The target is a DUF4177 domain-containing protein.

Target sequence: MEELRNIMEKFAASGWDLISIPAHAWLMGESNKDTLIASIKQADRECGSCGCELDPLYKRALVLLNK

Starting antibody Fv, numbered sequentially along each chain: VH: EVTLKESGPALVKPTQTLTLTCTFSGFTESTAGFDMGWIRQPPGKALEWLANIDEDDDKYYNPSLKNRLTISKDTSKNQVVLTMTNMDPVDTATYYCARSLHKTVAVWGQGTMVTVSS VL: DIQMTQSPSSLSASVGDRVTITCLASEDISKKLAWYQQKPGKAPKLLIYAARGLKSGVPSRFSGSGSGTDYTLTISSLQPEDFATYYCQQARNYPVTFGGGTKVEIK

The two are predicted to dock like this:
């Protein structure tokens, strides 16, 4: 839980609406798990190899959300 | 659901120290880390941020007031406490406890009106 | 410190009108902008986070937009229950700062 929360905090702090808005919702306890997973998958498809700090975190978050 | 309730005196005399306590509950799964603060609103005026305290016990203060403010937490009692010294009639306001997420106020308390008068 | 300039300070509108409130930051806040609604005698409540994220339970007639320094709250069709004061707040840096508020009155 703490690792997933730290990842979501980094997503929330990003400037990318696709990931930051669902991450804020999750942190507020308002997310739909399926919608959140879909957003993270889309972010991974669009920029999972962009060479930025978030690249490995999309995949890791998906693993943690499926536990 | 997070709930927040402010408590403290309704009336304070000038020069006295105000102590406000926020009692909180409902921090559950997926809830972000601890980040609690205080915001005030003078009657008919805009909102003014006062202070925040986070999970690591780091404290952040409004720089125009920081020599008068102290924030602390006691998570065993589910409380956050604000102390404000040398109160003046211009400090008359409603004081709100706040649950913050990335500097956004996600949950507000009901507020407690504090009047500073002789 | 980041200054927030909110306009207008007040407005009157009819039920059904489209209402637009603007908020200007003194420097880029990277969409880290919140909007709050406050009804008389009540605490504020969060409407919009991260410039355009809608808090759960908030009607879809509310929307936020903007980037950089310029941000907007829109009520697409004003309802009687929307009579309130609205505040913006930058969430980029401490000290967090609020706009001066916009009082929305029903004609």
């Amino acid at each position: 839980m703490e690792e997933l929360r730290n990842i979501m905090e980094k997503f929330a702090a990003s400037g990318w609406d696709l990931i930051s808005i669902p991450a804020h919702a999750w942190l507020m306890g308002e997310s739909n798990k399926d919608t959140l997973i879909a957003s993270i998958k889309q972010a991974d498809r669009e920029c999972g190899s962009c060479g930025c700090e978030l690249d490995p975190l999309y995949k890791r978050a998906l693993v943690l959300l499926n536990k | 659901e997070v709930t927040l309730k402010e408590s403290g005196p309704a009336l304070v005399k000038p020069t006295q120290t105000l102590t406000l306590t926020c009692t909180f509950s409902g921090f559950t799964e997926s809830t972000a880390g601890f980040d609690m603060g205080w915001i005030r609103q003078p009657p008919g005026k805009a909102l003014e941020w006062l202070a925040n305290i986070d999970e690591d016990d780091d404290k952040y203060y409004n720089p125009s007031l920081k020599n008068r403010l102290t924030i602390s937490k006691d998570t065993s009692k589910n409380q956050v406490v604000l102390t404000m010294t040398n109160m003046d009639p211009v400090d008359t306001a409603t004081y709100y406890c706040a649950r913050s997420l990335h500097k956004t106020v996600a949950v507000w308390g009901q507020g407690t009106m504090v009047t500073v008068s002789s | 410190d980041i200054q927030m300039t909110q306009s207008p300070s007040s407005l009157s509108a009819s039920v059904g009108d489209r209402v637009t409130i603007t908020c200007l930051a003194s420097e880029d806040i990277s969409k880290k902008l919140a909007w709050y609604q406050q009804k008389p005698g009540k605490a504020p409540k969060l409407l919009i986070y991260a410039a355009r994220g809608l808090k759960s339970g908030v009607p879809s007639r509310f929307s936020g937009s903007g980037s950089g320094t310029d941000y907007t709250l829109t009520i697409s069709s004003l309802q009687p229950e929307d009579f309130a004061t609205y505040y913006c707040q930058q969430a980029r840096n401490y000290p967090v700062t609020f706009g001066g508020g916009t009082k929305v009155e029903i004609k």

Every structure and outcome described here comes from prediction, and none from measurement.

Trial 1 makes the substitution VH Leu101Asn in CDR-H3, where the leucine rests on the target's helical residues His24, Leu27 and Met28. The variant ranks far worse than the starting design, which remains the reference, the best design so far. No reliable pose emerges, but a polar amide is probably a poor partner for this largely nonpolar patch.

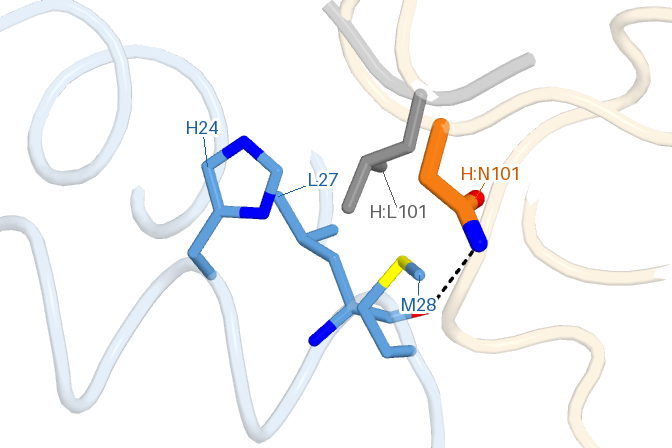
VH Leu101Asn, with the old side chain in gray, the new one in orange, and target His24, Leu27 and Met28 in blue. Dashes in these pictures mark polar contacts in a single prediction; the text goes by what most predictions agree on, which may be fewer bonds.

Trial 2, VH His102Leu, replaces the neighboring histidine, which lies against target Glu9 and Ala12. This design ranks far better and becomes the reference. The leucine keeps Ala12 and trades Glu9 for His24, while VH Ser30, Leu101 and Ala106 lose touch with target Trp26, His24 and Met28, respectively. A nonpolar side chain seems to suit the space between Ala12 and His24 well enough to outweigh those losses.

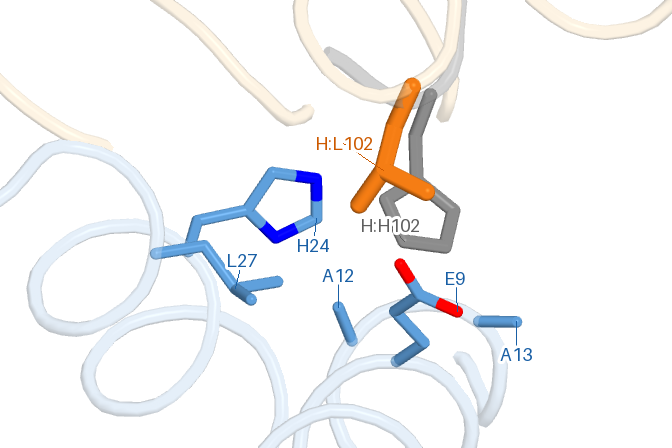
VH His102Leu with target Glu9, Ala12, Ala13, His24 and Leu27.

In trial 3, VL Tyr49Ile changes a framework residue that sits against target His24 and Met28. It ranks far worse, and the complex cannot be modelled with confidence. A short, branched side chain presumably cannot stand in for the broad face of the ring.

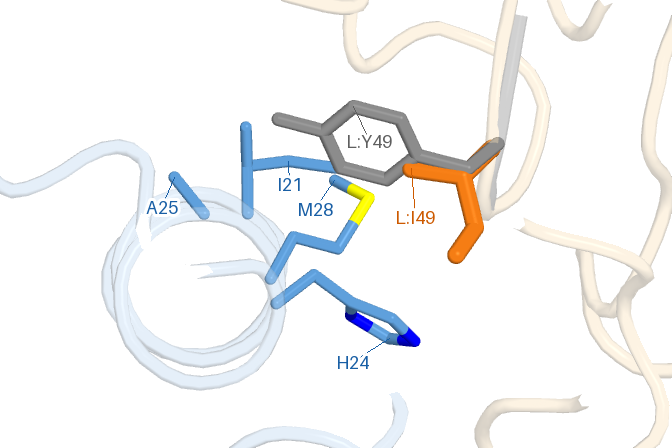
VL Tyr49Ile with target Ile21, His24, Ala25 and Met28.

Trial 4 tests VL Arg52Met in CDR-L2. The arginine lies along target Asp17 and Ile21 and forms a salt bridge with the aspartate. The result ranks worse. Methionine still touches both residues but carries no charge, so the missing salt bridge is the likely cost.

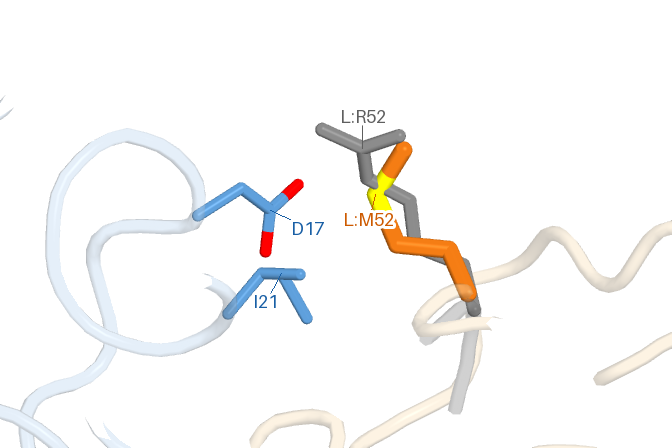
VL Arg52Met beside target Asp17 and Ile21.

Trial 5 is VH Ala32Tyr in CDR-H1, where the alanine only grazes target Arg5. The ranking is about level, and the reference stands. Tyrosine also just brushes Arg5, suggesting that its extra bulk finds little surface to cover.

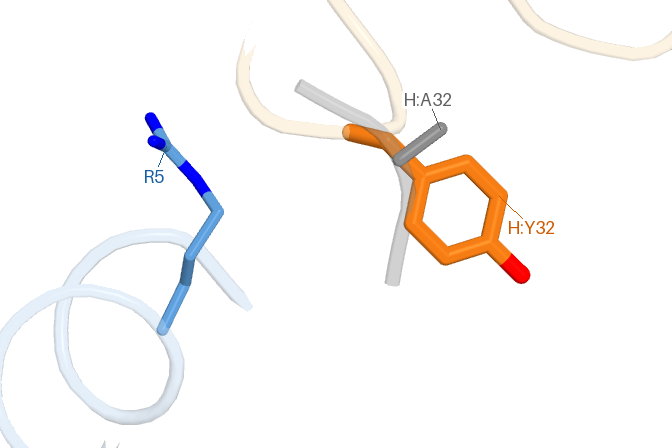
VH Ala32Tyr near target Arg5.

Trial 6, VL Tyr49Trp, returns to the ring that meets target His24 and Met28. The design ranks far worse. With no trustworthy pose, the reason is uncertain, but the larger indole may not fit. Being aromatic is evidently not enough here.

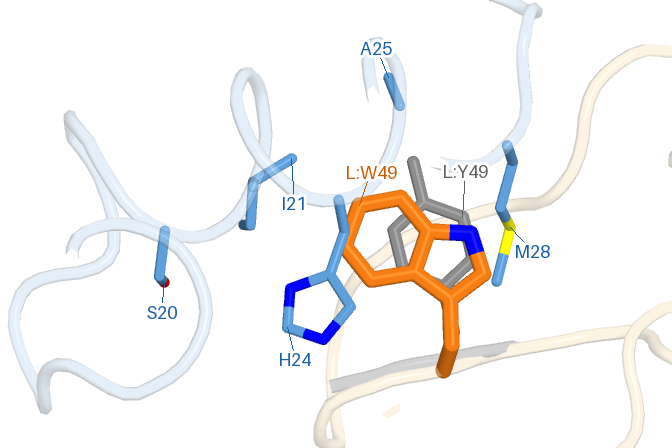
VL Tyr49Trp with target Ser20, Ile21, His24, Ala25 and Met28.

Trial 7 reverses a charge in CDR-L3 with VL Arg92Asp, at a residue with no lasting contact to the target. It ranks about the same and is not kept. The aspartate is equally unengaged, although VL Tyr49 now reaches target Ile21. The position probably lies too far out for its charge to matter much.

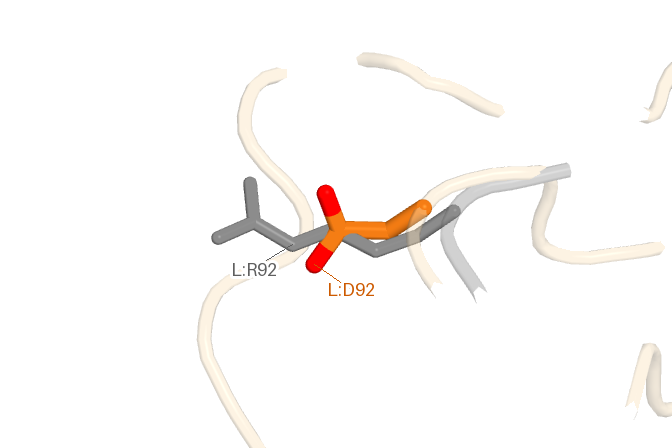
VL Arg92Asp, with no target residue near enough to draw.

In trial 8, VH Thr31Glu replaces a CDR-H1 threonine that leans on target Trp26. The ranking hardly moves, so threonine stays. Glutamate gives up Trp26 and only skims target Arg5, which suggests that the threonine's packing contributes little.

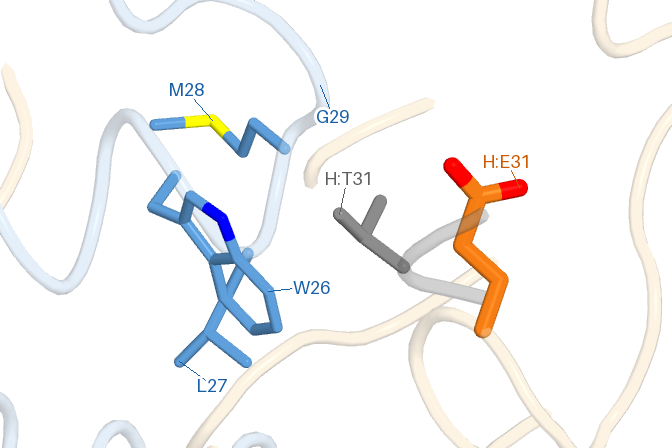
VH Thr31Glu with target Trp26, Leu27, Met28 and Gly29.

Trial 9, VL Tyr49Phe, removes just the hydroxyl from the ring facing target His24 and Met28. This variant ranks worse. Phenylalanine keeps both contacts and adds target Ile21 and Ala25, so the contacts do not explain the drop. It costs less than isoleucine or tryptophan, hinting that both ring shape and hydroxyl matter.

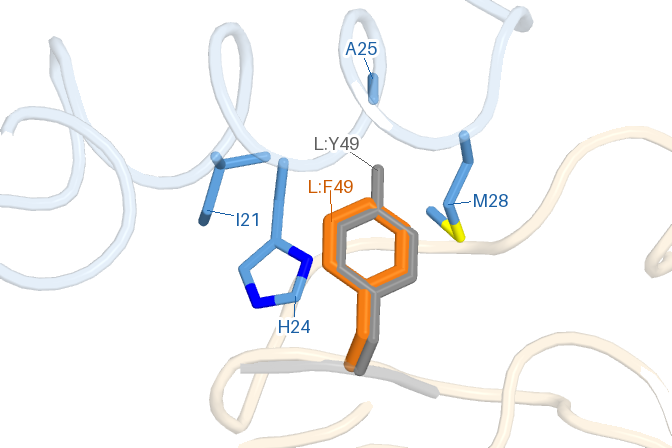
VL Tyr49Phe with target Ile21, His24, Ala25 and Met28.

Trial 10 introduces VL Gly53Pro in CDR-L2, where the glycine makes only glancing contact with target Ile21. It ranks far worse and yields no dependable model of the complex. Glycine allows backbone angles that proline forbids, so the substitution may distort the loop carrying VL Arg52, Lys55 and Ser56.

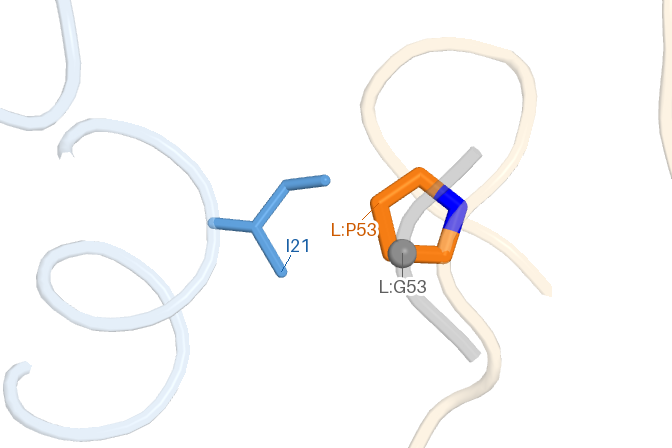
VL Gly53Pro near target Ile21.

Trial 11, VH Leu101Gly, removes a side chain that in the current reference contacts target Leu27 and Met28. The design ranks worse. Glycine scarcely reaches those residues or His24, and the interface shifts. VH Ala32, Leu102 and Thr104 pick up target Trp26, Leu27 and Met28, respectively, while VL Lys55 loses target Met28 and VL Ser56 loses target Glu30. Together with trial 1, this suggests that losing the leucine's packing is costly and that a polar group in its place is costlier still.

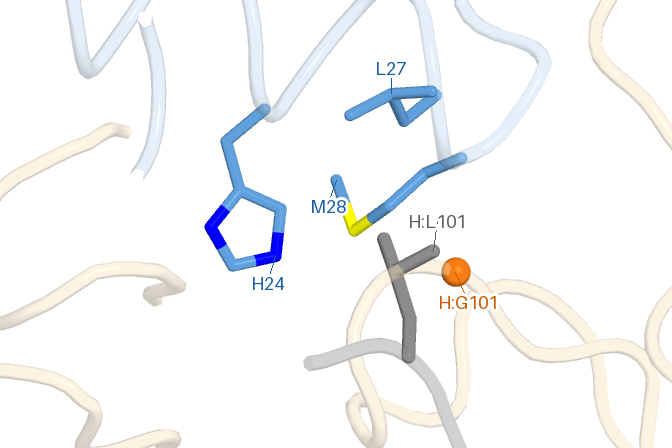
VH Leu101Gly with target His24, Leu27 and Met28.

Trial 12 makes VL Lys55Arg. The lysine lies against target Met28 and Glu30 and forms a salt bridge to Glu30, in the loop beyond the helix. The two designs rank about equally, and lysine is retained. Arginine preserves the Met28 contact and the salt bridge, which appear to matter more than the lost packing against Glu30.

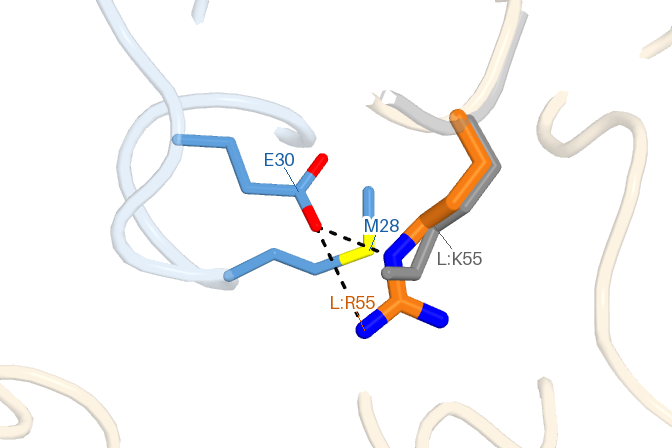
VL Lys55Arg beside target Met28 and Glu30.

Trial 13, VL Lys55Ile, puts a nonpolar residue in place of the same link to target Met28 and Glu30. Here the ranking is worse. Isoleucine touches Glu30 but has neither the salt bridge nor the Met28 contact, and either loss could be responsible.

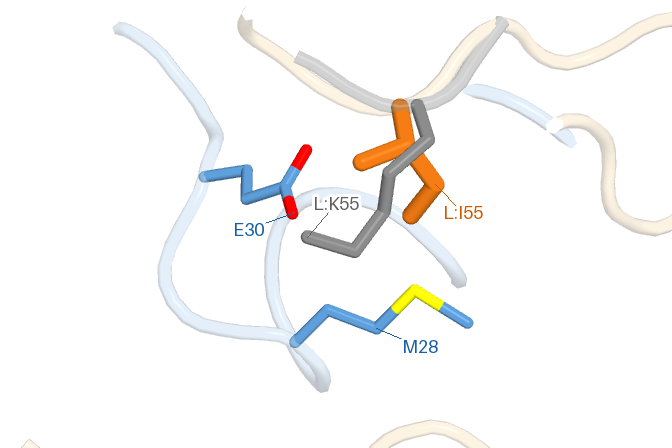
VL Lys55Ile beside target Met28 and Glu30.

In trial 14, VL Lys31Asn replaces a CDR-L1 lysine that forms a salt bridge with target Asp17. It ranks on a par with the reference and is not carried forward. Asparagine instead hydrogen-bonds to the backbone of target Gly15, and VL Tyr49 gains target Ile21. These contacts may compensate, or the bridge may be dispensable because VL Arg52 also pairs with Asp17.

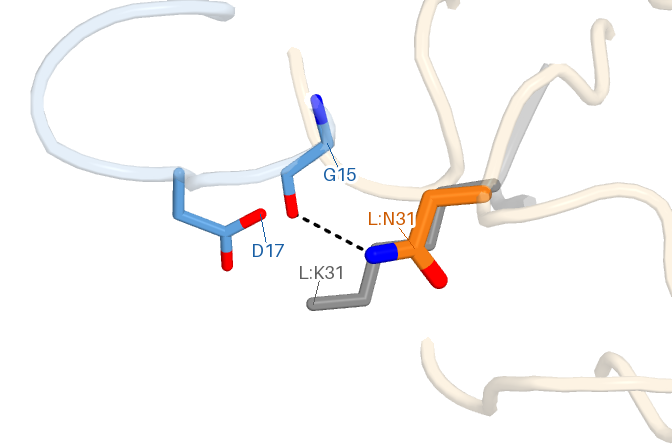
VL Lys31Asn with target Gly15 and Asp17.

Trial 15, VL Lys55Asp, reverses the charge of the residue that touches target Met28 and pairs with Glu30. The variant ranks worse. Aspartate puts a negative charge close to Glu30, and trading attraction for repulsion plausibly outweighs two gains elsewhere: a hydrogen bond from VH Thr31 to the backbone of target Trp26, and contact between VL Tyr49 and target Ile21.

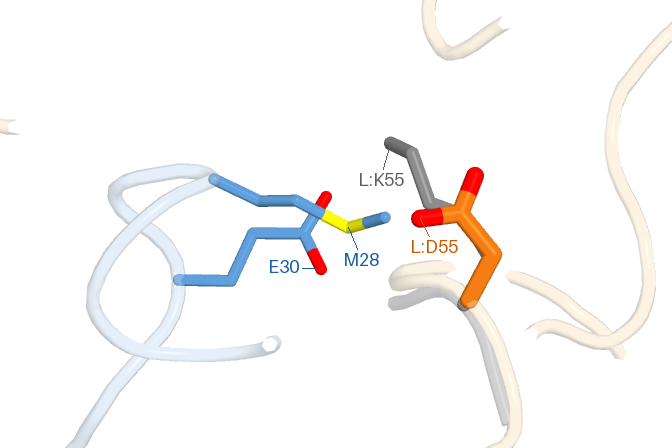
VL Lys55Asp beside target Met28 and Glu30.

Trial 16 tries VL Lys55Tyr, placing a ring where lysine spans target Met28 and Glu30. It too ranks worse. Tyrosine keeps Met28 but loses Glu30. Of the replacements here only arginine holds level, which points to positive charge as the key property.

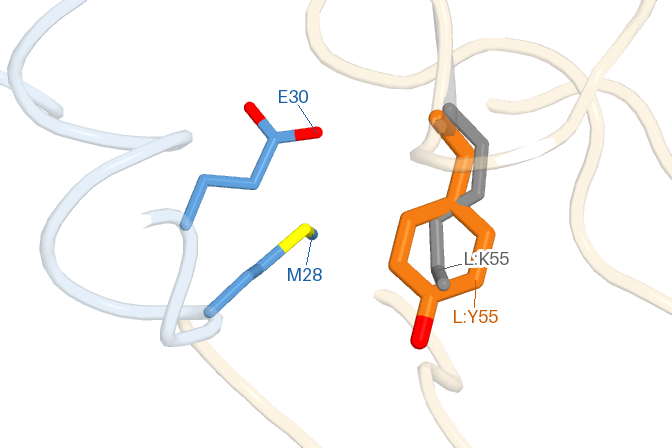
VL Lys55Tyr beside target Met28 and Glu30.

Trial 17, VL Arg52Lys, exchanges the arginine that covers target Asp17 and Ile21 and pairs with Asp17. The ranking is essentially unchanged, and arginine stays. Lysine reproduces both the packing and the salt bridge. Set beside methionine in trial 4, this suggests that the charge matters more than which group carries it.

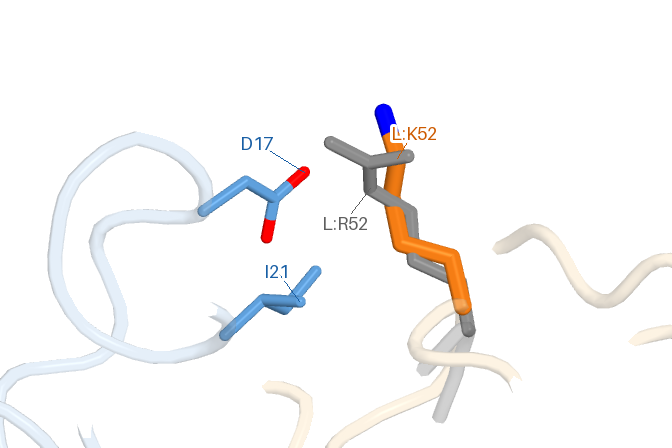
VL Arg52Lys beside target Asp17 and Ile21.

Trial 18 makes VH Ala106Ile in CDR-H3, where the reference's alanine has no consistent contact with the target. The design ranks better and becomes the reference. Isoleucine reaches target Met28. VH Thr31 and Ala32 gain hydrogen bonds to the target backbone at Trp26 and Leu27, respectively, and VL Tyr49 gains target Ile21, although VH Leu102 loses target His24. The larger nonpolar side chain probably fills a gap beside Met28 and may help settle CDR-H1 against the end of the helix.

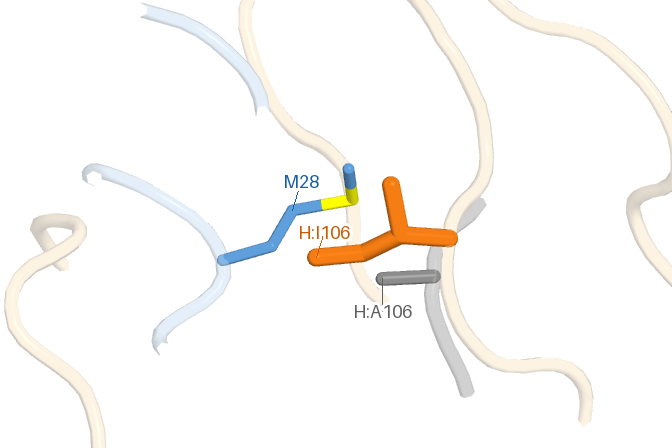
VH Ala106Ile beside target Met28.

The best design overall carries VH His102Leu and VH Ala106Ile. It ranks far better than the start, and its interface is predicted with moderate confidence.

Final sequences: VH: EVTLKESGPALVKPTQTLTLTCTFSGFTESTAGFDMGWIRQPPGKALEWLANIDEDDDKYYNPSLKNRLTISKDTSKNQVVLTMTNMDPVDTATYYCARSLLKTVIVWGQGTMVTVSS VL: DIQMTQSPSSLSASVGDRVTITCLASEDISKKLAWYQQKPGKAPKLLIYAARGLKSGVPSRFSGSGSGTDYTLTISSLQPEDFATYYCQQARNYPVTFGGGTKVEIK

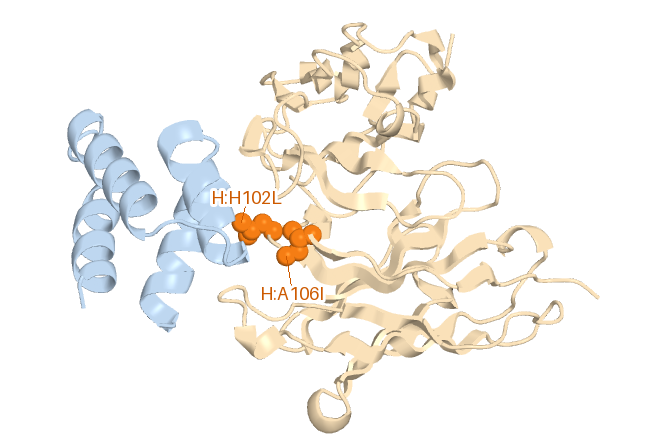
The final complex, with the target in pale blue, the binder in pale orange, and the side chains that differ from the start as orange spheres.

Against this target, the predictions favor a nonpolar center flanked by positive charges. In CDR-H3, sizeable aliphatic side chains cover the helical surface, with VH Leu101 on target Leu27, VH Leu102 on target Ala12, and VH Ile106 on target Met28. VL Tyr49 lies over target Ile21, His24 and Met28 and is preferred to every replacement tried. At the flanks, VL positions 52 and 55 do best with lysine or arginine, paired with target Asp17 and Glu30, respectively.

The final model also has hydrogen bonds from CDR-H1 to the target backbone at Trp26 and Leu27, though VH positions 31 and 32 tolerate the substitutions tried, as do VL positions 31 and 92. The contacts of VH Glu55 with target Arg5, VL Lys32 with target Ala13, and VL Ser56 with target Glu30 are not tested by substitution. The predictions disfavor a polar or absent side chain at VH 101, replacing the tyrosine at VL 49, proline at VL 53, and any loss of positive charge at VL 52 or 55.